Scientist: The target is Cas6/Cse3/CasE, a type I-E CRISPR-associated protein from Nocardiopsaceae, and the binder is a nanobody, numbered sequentially.

Target: MKPPEQLWLTRAVLTGAQAAALTRNASHMHRKVMAMFPDGLGDQARRTAGALYRLEPSGPRIQLLVQSGIAPDLTGFDQARTVSLLPLLENLTRGRTVHYRIAANPVKAVPDPADPKKRGTRKALYGAEAEKWWRRKAEQAGLAPDLVSSQRHDLASDPPLTRHKRARHQDPGEEGKAKRLFNSGVRFDGTAEITDPDLLLPALLEGIGRGRSYGLGMLSLAPAGRR

Starting binder: QVQLQESGGGLVQPGGSLRLSCAASGLTDGLNIMSWYRQAPGKERELVATTYSSGSSTQYADSVKGRFTISRDNAKNTVSLQMNSLKPEDTAVYYCNLVKIYLTDIDEYWGQGTQVTVSS

Structure prediction before any mutation:
């Protein structure tokens, strides 16, 4: 994959009203993010804009982070700024250590117990199983994780892809717990060595895992040391 | 804590040259985008020039293109602005700016400014 000519990172600190609206409904978050980019990008507008995003705490407020291949329009935000991430791409070389952060939807396939040949369900992973999932995904993306920590990502969008599939399993006694179990992402933080920049570049630009339209899968990197 | 210290300002005649320098201290992990801004009396602060950590990408305001050159020495954590063919309208306080990107944090730092006066 060739390095892109543009890559942008936008940070917007949300008002209380914006934060309430965006955390309540993933469709509102997706629409708010896509409004930053031109109309007429077609049916694959998010991919065409190269848009990945995540909500995070920022002190007592909430921030929206957007990575994009098209420079965004900030008119819809009172406190926002955009910077180029091209300097990051210049620093992605084999053997370099990076800090990372990603909120993702770790899952594993669970075969249908009545018929293993039928399409089964997906199980959300947490704790040690989620960290094992992340180490595998990171290795496939050209990173060798050294440090891995994980925590729940409570600002995950509604609905996650896994939640819809799990929610169809409508046991009345388990519906609330199953919905809560599948509505959350996992945030991973740590350090890693770059083992293959040619695998890392597309993973950075395209995102990792499911739920990219719902604010998951954006890989954030920082070089270790001053750059 | 990141701190920026400008130097090199002064009084110069039209057509003259000055070289501003900005030394950064307290830098930590992450990406650093360094810029020069200026503010003339009664006007809003405006971007003059930007350089990235590699030094390979630069941007200039139209009003200074061809006359000003931004450069960066990463070993010394210093950014410089070479200002040639100075005009009275370049008179301003010049500020060093650093935008630090670390994972998802975007932090901004300013120097105290250095006065540049271009007059006969």

What is the site like?

Colleague: It spans several strands, a helical stretch around target Pro87 and Glu90, and the arginine-rich C-terminal tail. All structures here, and all verdicts on whether binding rises, falls or holds, are computed rather than measured.

Scientist: Do the binder replacements Asp29→Leu in CDR1 and Glu108→Gln in CDR3 strengthen predicted binding over the starting baseline?

Colleague: No, predicted binding weakens greatly, and no reliable pose emerges. Asp29 hydrogen-bonds to target His99 and the Gly225 backbone, which leucine's side chain cannot do. Glutamine lacks the charge for Glu108's salt bridge to target Arg81. Either loss could matter.

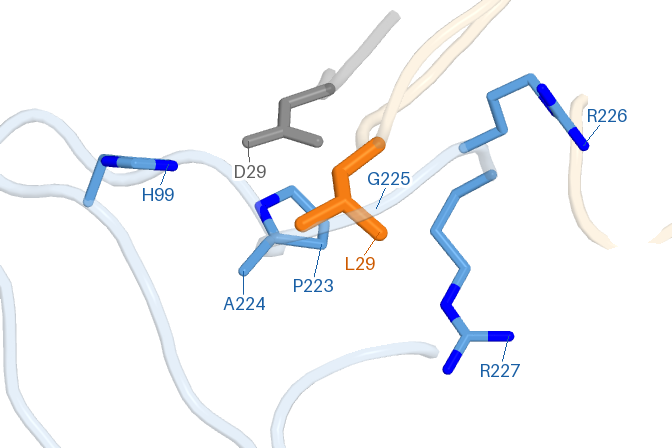
Asp29→Leu, laid onto the earlier pose near target His99 and Gly225, with the old side chain gray, the new one orange and target residues blue. Each close-up shows one of several predicted models, with close polar atoms joined by dashes; only those that persist from model to model count as bonds in the text.

Scientist: Does affinity improve with Ile33→Thr in CDR1 and Ser54→Gly in CDR2?

Colleague: No, predicted affinity is steady, and the baseline stays. Ile33 only grazes the target, and threonine makes no lasting contact. Glycine gives up Ser54's hydrogen bond to target Glu90, and Asp29 loses its hydrogen bonds, but new packing by binder Val99 and Tyr102 may compensate.

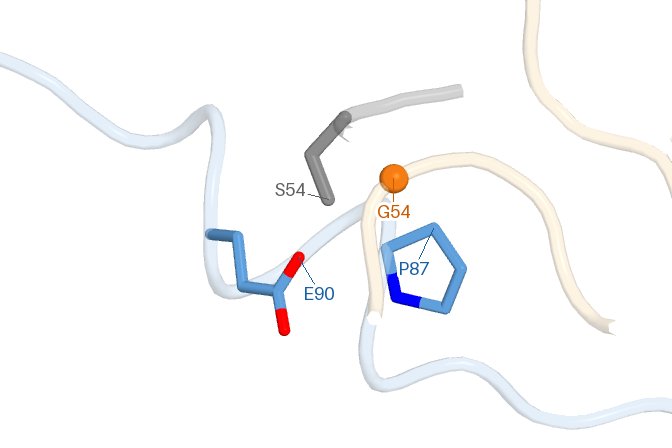
Ser54→Gly beside target Pro87 and Glu90.

Scientist: How does Ser54→Val with Ser57→Arg, both in CDR2, compare with the baseline?

Colleague: It outperforms it in the predictions and becomes the baseline. Valine trades the Glu90 hydrogen bond for packing against target Pro87 and Asn91. Where Ser57 hardly reaches Glu90, arginine forms a salt bridge and lies along target Leu86 and Pro87. A long, positive side chain plausibly suits this greasy patch beside an acid, though the replacements share the credit.

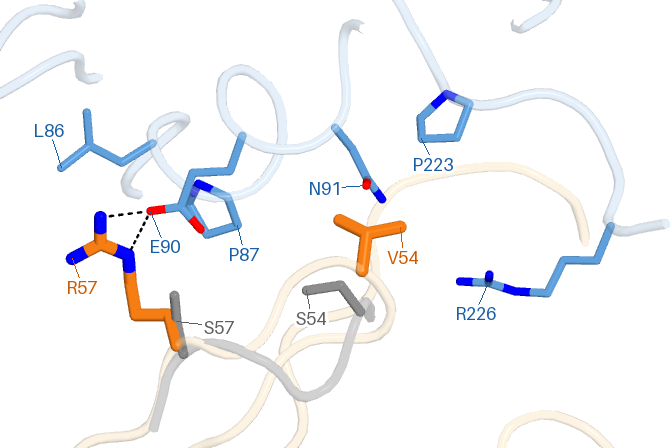
Ser54→Val and Ser57→Arg near target Leu86, Pro87, Glu90 and Asn91, with the old binder laid onto the new pose.

Scientist: Do Leu103→Asp and Thr104→Tyr in CDR3 make the association less stable?

Colleague: Yes, it is predicted to be far less stable, with no trustworthy pose. Leu103 nestles among target His99, Tyr100, Ser220, Leu221 and Ala222, where burying a charge is probably costly. Tyrosine may also be too bulky where Thr104 hydrogen-bonds to target Glu56.

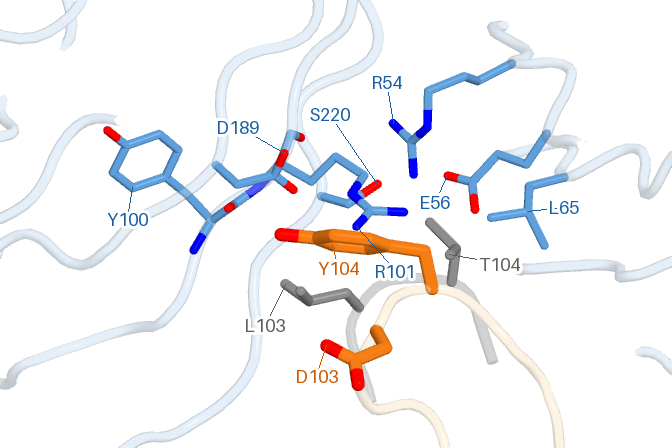
Leu103→Asp and Thr104→Tyr near target Glu56, Leu65, Tyr100 and Ser220.

Scientist: Do Tyr102→His and Leu103→Pro in CDR3 bring stronger binding?

Colleague: Yes, stronger binding is predicted, and both carry forward. Histidine loses most of the tyrosine's packing on target His99 and Ala222. Proline fills much the same pocket as leucine, while its backbone gains hydrogen bonds to target Arg54 and Ser220. Binder Thr104 lets go of Glu56, and Asp105 gains a salt bridge to target Arg11. Proline's rigidity may hold the loop in a favorable shape.

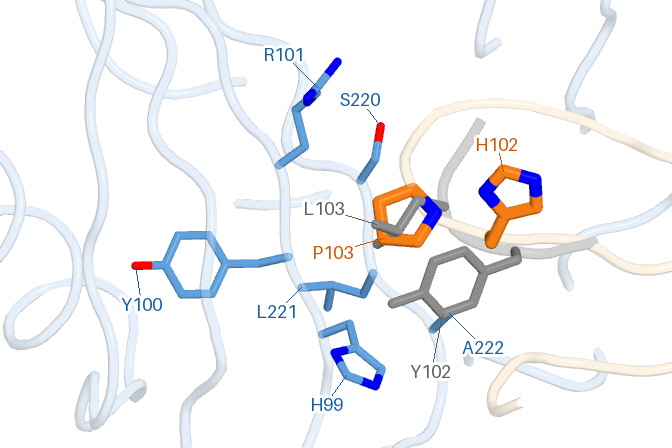
Tyr102→His and Leu103→Pro against target His99, Tyr100, Arg101 and Ser220 to Ala222.

Scientist: Does affinity improve with Gly55→Ser in CDR2 and Pro103→Leu?

Colleague: No, predicted affinity drops, so neither is kept. Serine swaps Gly55's backbone hydrogen bond to target Asn91 for packing on Pro87 and a hydrogen bond to Glu90. Leucine still fills the pocket, but the backbone bonds and Asp105's salt bridge vanish, consistent with proline organizing the loop.

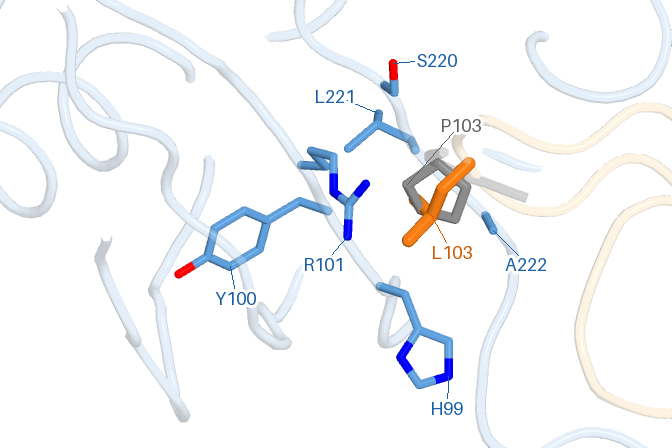
Pro103→Leu among target His99, Tyr100, Arg101 and Ser220 to Ala222.

Scientist: How does a design combining Asn32→Lys in CDR1, Gly55→Ser, and Ile101→Val and Glu108→Ser in CDR3 compare?

Colleague: It beats the baseline in predicted affinity and replaces it. Ser55 again meets target Pro87 and Glu90, making Leu103 the likelier cause of the previous drop. Neither residue at binder position 32 makes steady contact. Val101 only brushes target Val83 and Leu85, where isoleucine packs, and Ser108 holds target Arg81 by a hydrogen bond instead of a salt bridge. The contacts don't single out a cause.

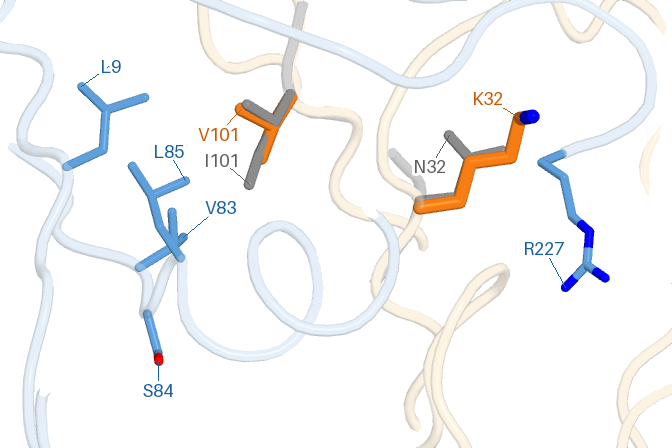
Ile101→Val and Asn32→Lys, with target Leu9, Val83, Leu85 and Arg227.

Scientist: Do Gly30→Asp in CDR1 and Tyr52→Phe in CDR2 destabilize the association?

Colleague: Yes, the modelled association is much less stable, and its pose is uncertain. Gly30 makes a backbone hydrogen bond with target Pro223, a close approach that may leave no room for a side chain. Phenylalanine keeps the ring that Tyr52 rests on target Pro87, but the missing hydroxyl could also matter.

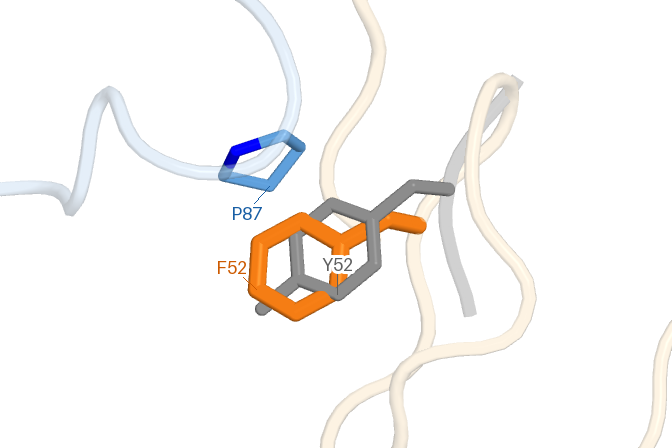
Tyr52→Phe beside target Pro87.

Scientist: Do Arg57→Lys and Val101→Ile give stronger binding?

Colleague: No, predicted binding weakens sharply. Lysine keeps the salt bridge to target Glu90 but loses arginine's packing on Leu86 and Pro87, so charge alone seems insufficient. Isoleucine regains packing on target Val83 and Leu85, while binder Ile33 and Ser55 lose theirs. Either replacement could be responsible.

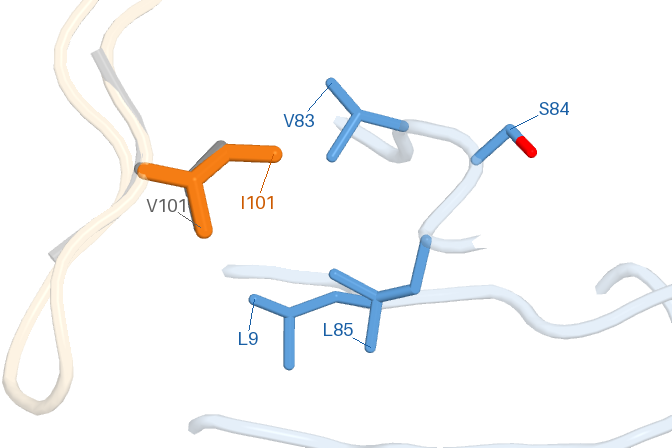
Val101→Ile near target Leu9, Val83, Ser84 and Leu85.

Scientist: Is affinity higher with Ser56→Pro in CDR2 and Thr104→Asp?

Colleague: No, computed affinity holds level, and the baseline stands. Neither residue at binder position 56 steadily touches the target. Aspartate rests against target Arg101 just as threonine does, without gaining a salt bridge.

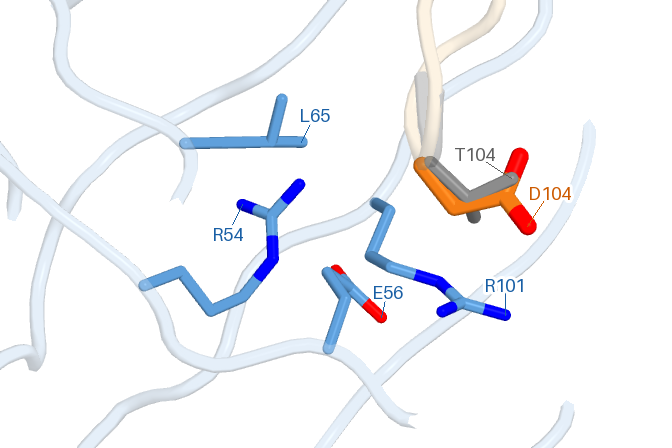
Thr104→Asp near target Arg54, Glu56, Leu65 and Arg101.

Scientist: How does Leu31→Phe in CDR1 with Tyr52→Ser compare with the baseline?

Colleague: It falls far short in the predictions. Phenylalanine presses on target Pro87, Leu88 and Pro223, which leucine only skims, and Ser52 still touches Pro87. However, binder Asp29 loses its hold on target His99 and Ala224. The larger ring may displace CDR1, or serine may cover Pro87 too thinly.

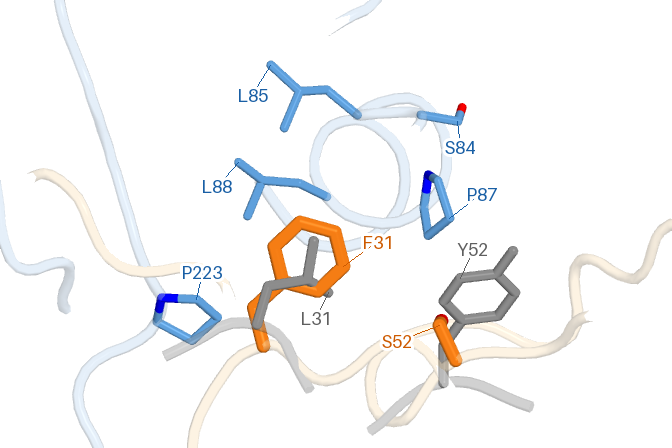
Leu31→Phe and Tyr52→Ser around target Pro87, Leu88 and Pro223.

Scientist: Is the association less stable with Asp29→Lys, Ile33→Leu, Tyr52→Phe and, in CDR3, Asp105→Glu?

Colleague: Yes, predicted stability falls steeply, leaving no dependable pose. Lysine reverses the charge beside target His99 and the positive tail, making it a plausible culprit. But the others alter residues touching target Val83, Pro87 and Arg11, so blame stays open.

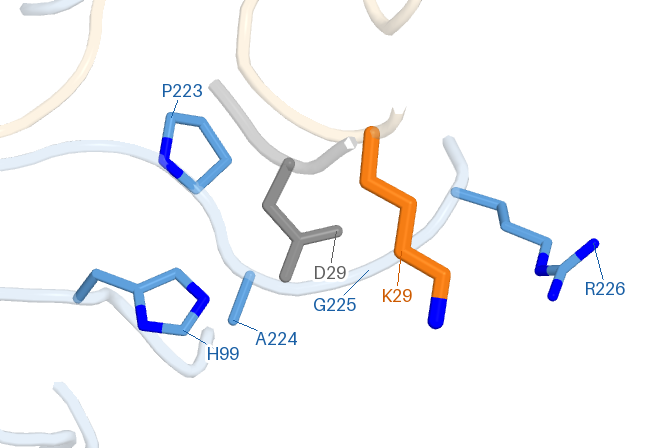
Asp29→Lys near target His99, Gly225 and Arg226.

Scientist: Do Val99→Ile and His102→Phe in CDR3 strengthen binding?

Colleague: Yes, binding is predicted to strengthen, giving a new baseline. Isoleucine's extra carbon turns a glancing touch on target Arg81 and Val83 into packing. Phenylalanine settles against target His99, whereas histidine only grazes Ala222. Binder Asp29 also gains a hydrogen bond to the target's Arg226 backbone. Better nonpolar filling probably helps.

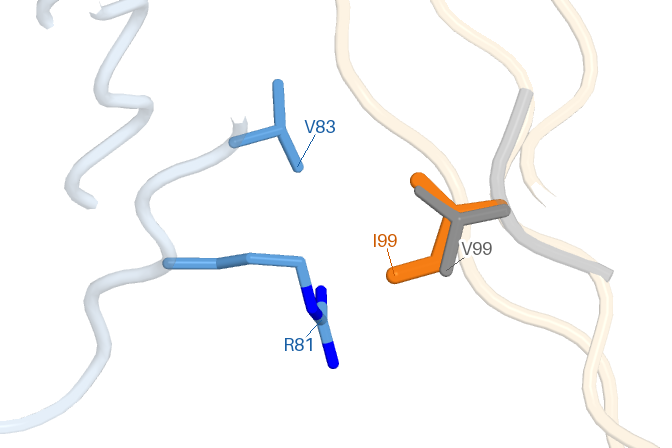
Val99→Ile beside target Arg81 and Val83.

Scientist: Does affinity improve with Ile99→Val and Asp105→Glu?

Colleague: No, predicted affinity declines. Valine gives back the packing on target Arg81 and Val83. Glutamate keeps the charge but loses the Arg11 salt bridge, merely brushing target Gln63 and Leu65, so length seems to matter. Binder Lys32 also loses hydrogen bonds to the tail's backbone.

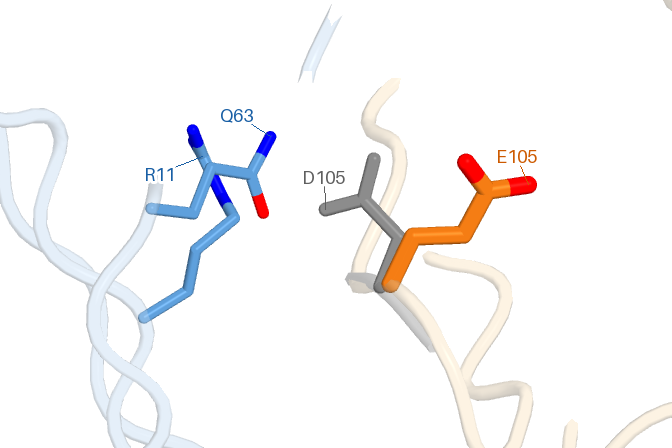
Asp105→Glu near target Arg11 and Gln63.

Scientist: Which design is best overall?

Colleague: The baseline with Ile99 and Phe102, which also carries Lys32, Val54, Ser55, Arg57, Val101, Pro103 and Ser108. It has a confident pose and is predicted to bind far better than the start.

Final binder: QVQLQESGGGLVQPGGSLRLSCAASGLTDGLKIMSWYRQAPGKERELVATTYSVSSRTQYADSVKGRFTISRDNAKNTVSLQMNSLKPEDTAVYYCNLIKVFPTDIDSYWGQGTQVTVSS

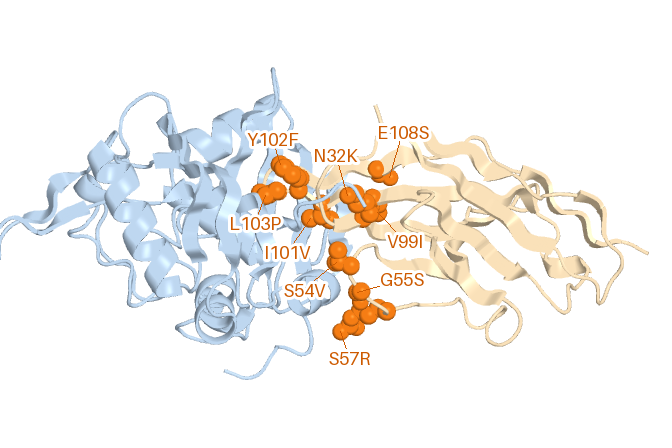
The final complex, with the target pale blue, the binder pale orange and side chains that differ from the start as orange spheres.

Scientist: What does this target want from a binder?

Colleague: In CDR3, the predictions favor proline at 103 in the pocket by target Tyr100 and Ala222, nonpolar bulk at 99 and 102, and a short acid at 105 facing target Arg11. In CDR2, they favor Tyr52, Val54, Ser55 and Arg57 around the target helix, with arginine supplying both packing and charge. In CDR1, they favor Asp29 and Gly30 hydrogen-bonding along the target's tail. Binder positions 56 and 104 tolerate some change.

They argue against charge at 103, a leucine or lysine at 29, added bulk at 30 or 31, and replacing Tyr52 or Arg57. Since replacements always come in groups, each single preference remains an inference.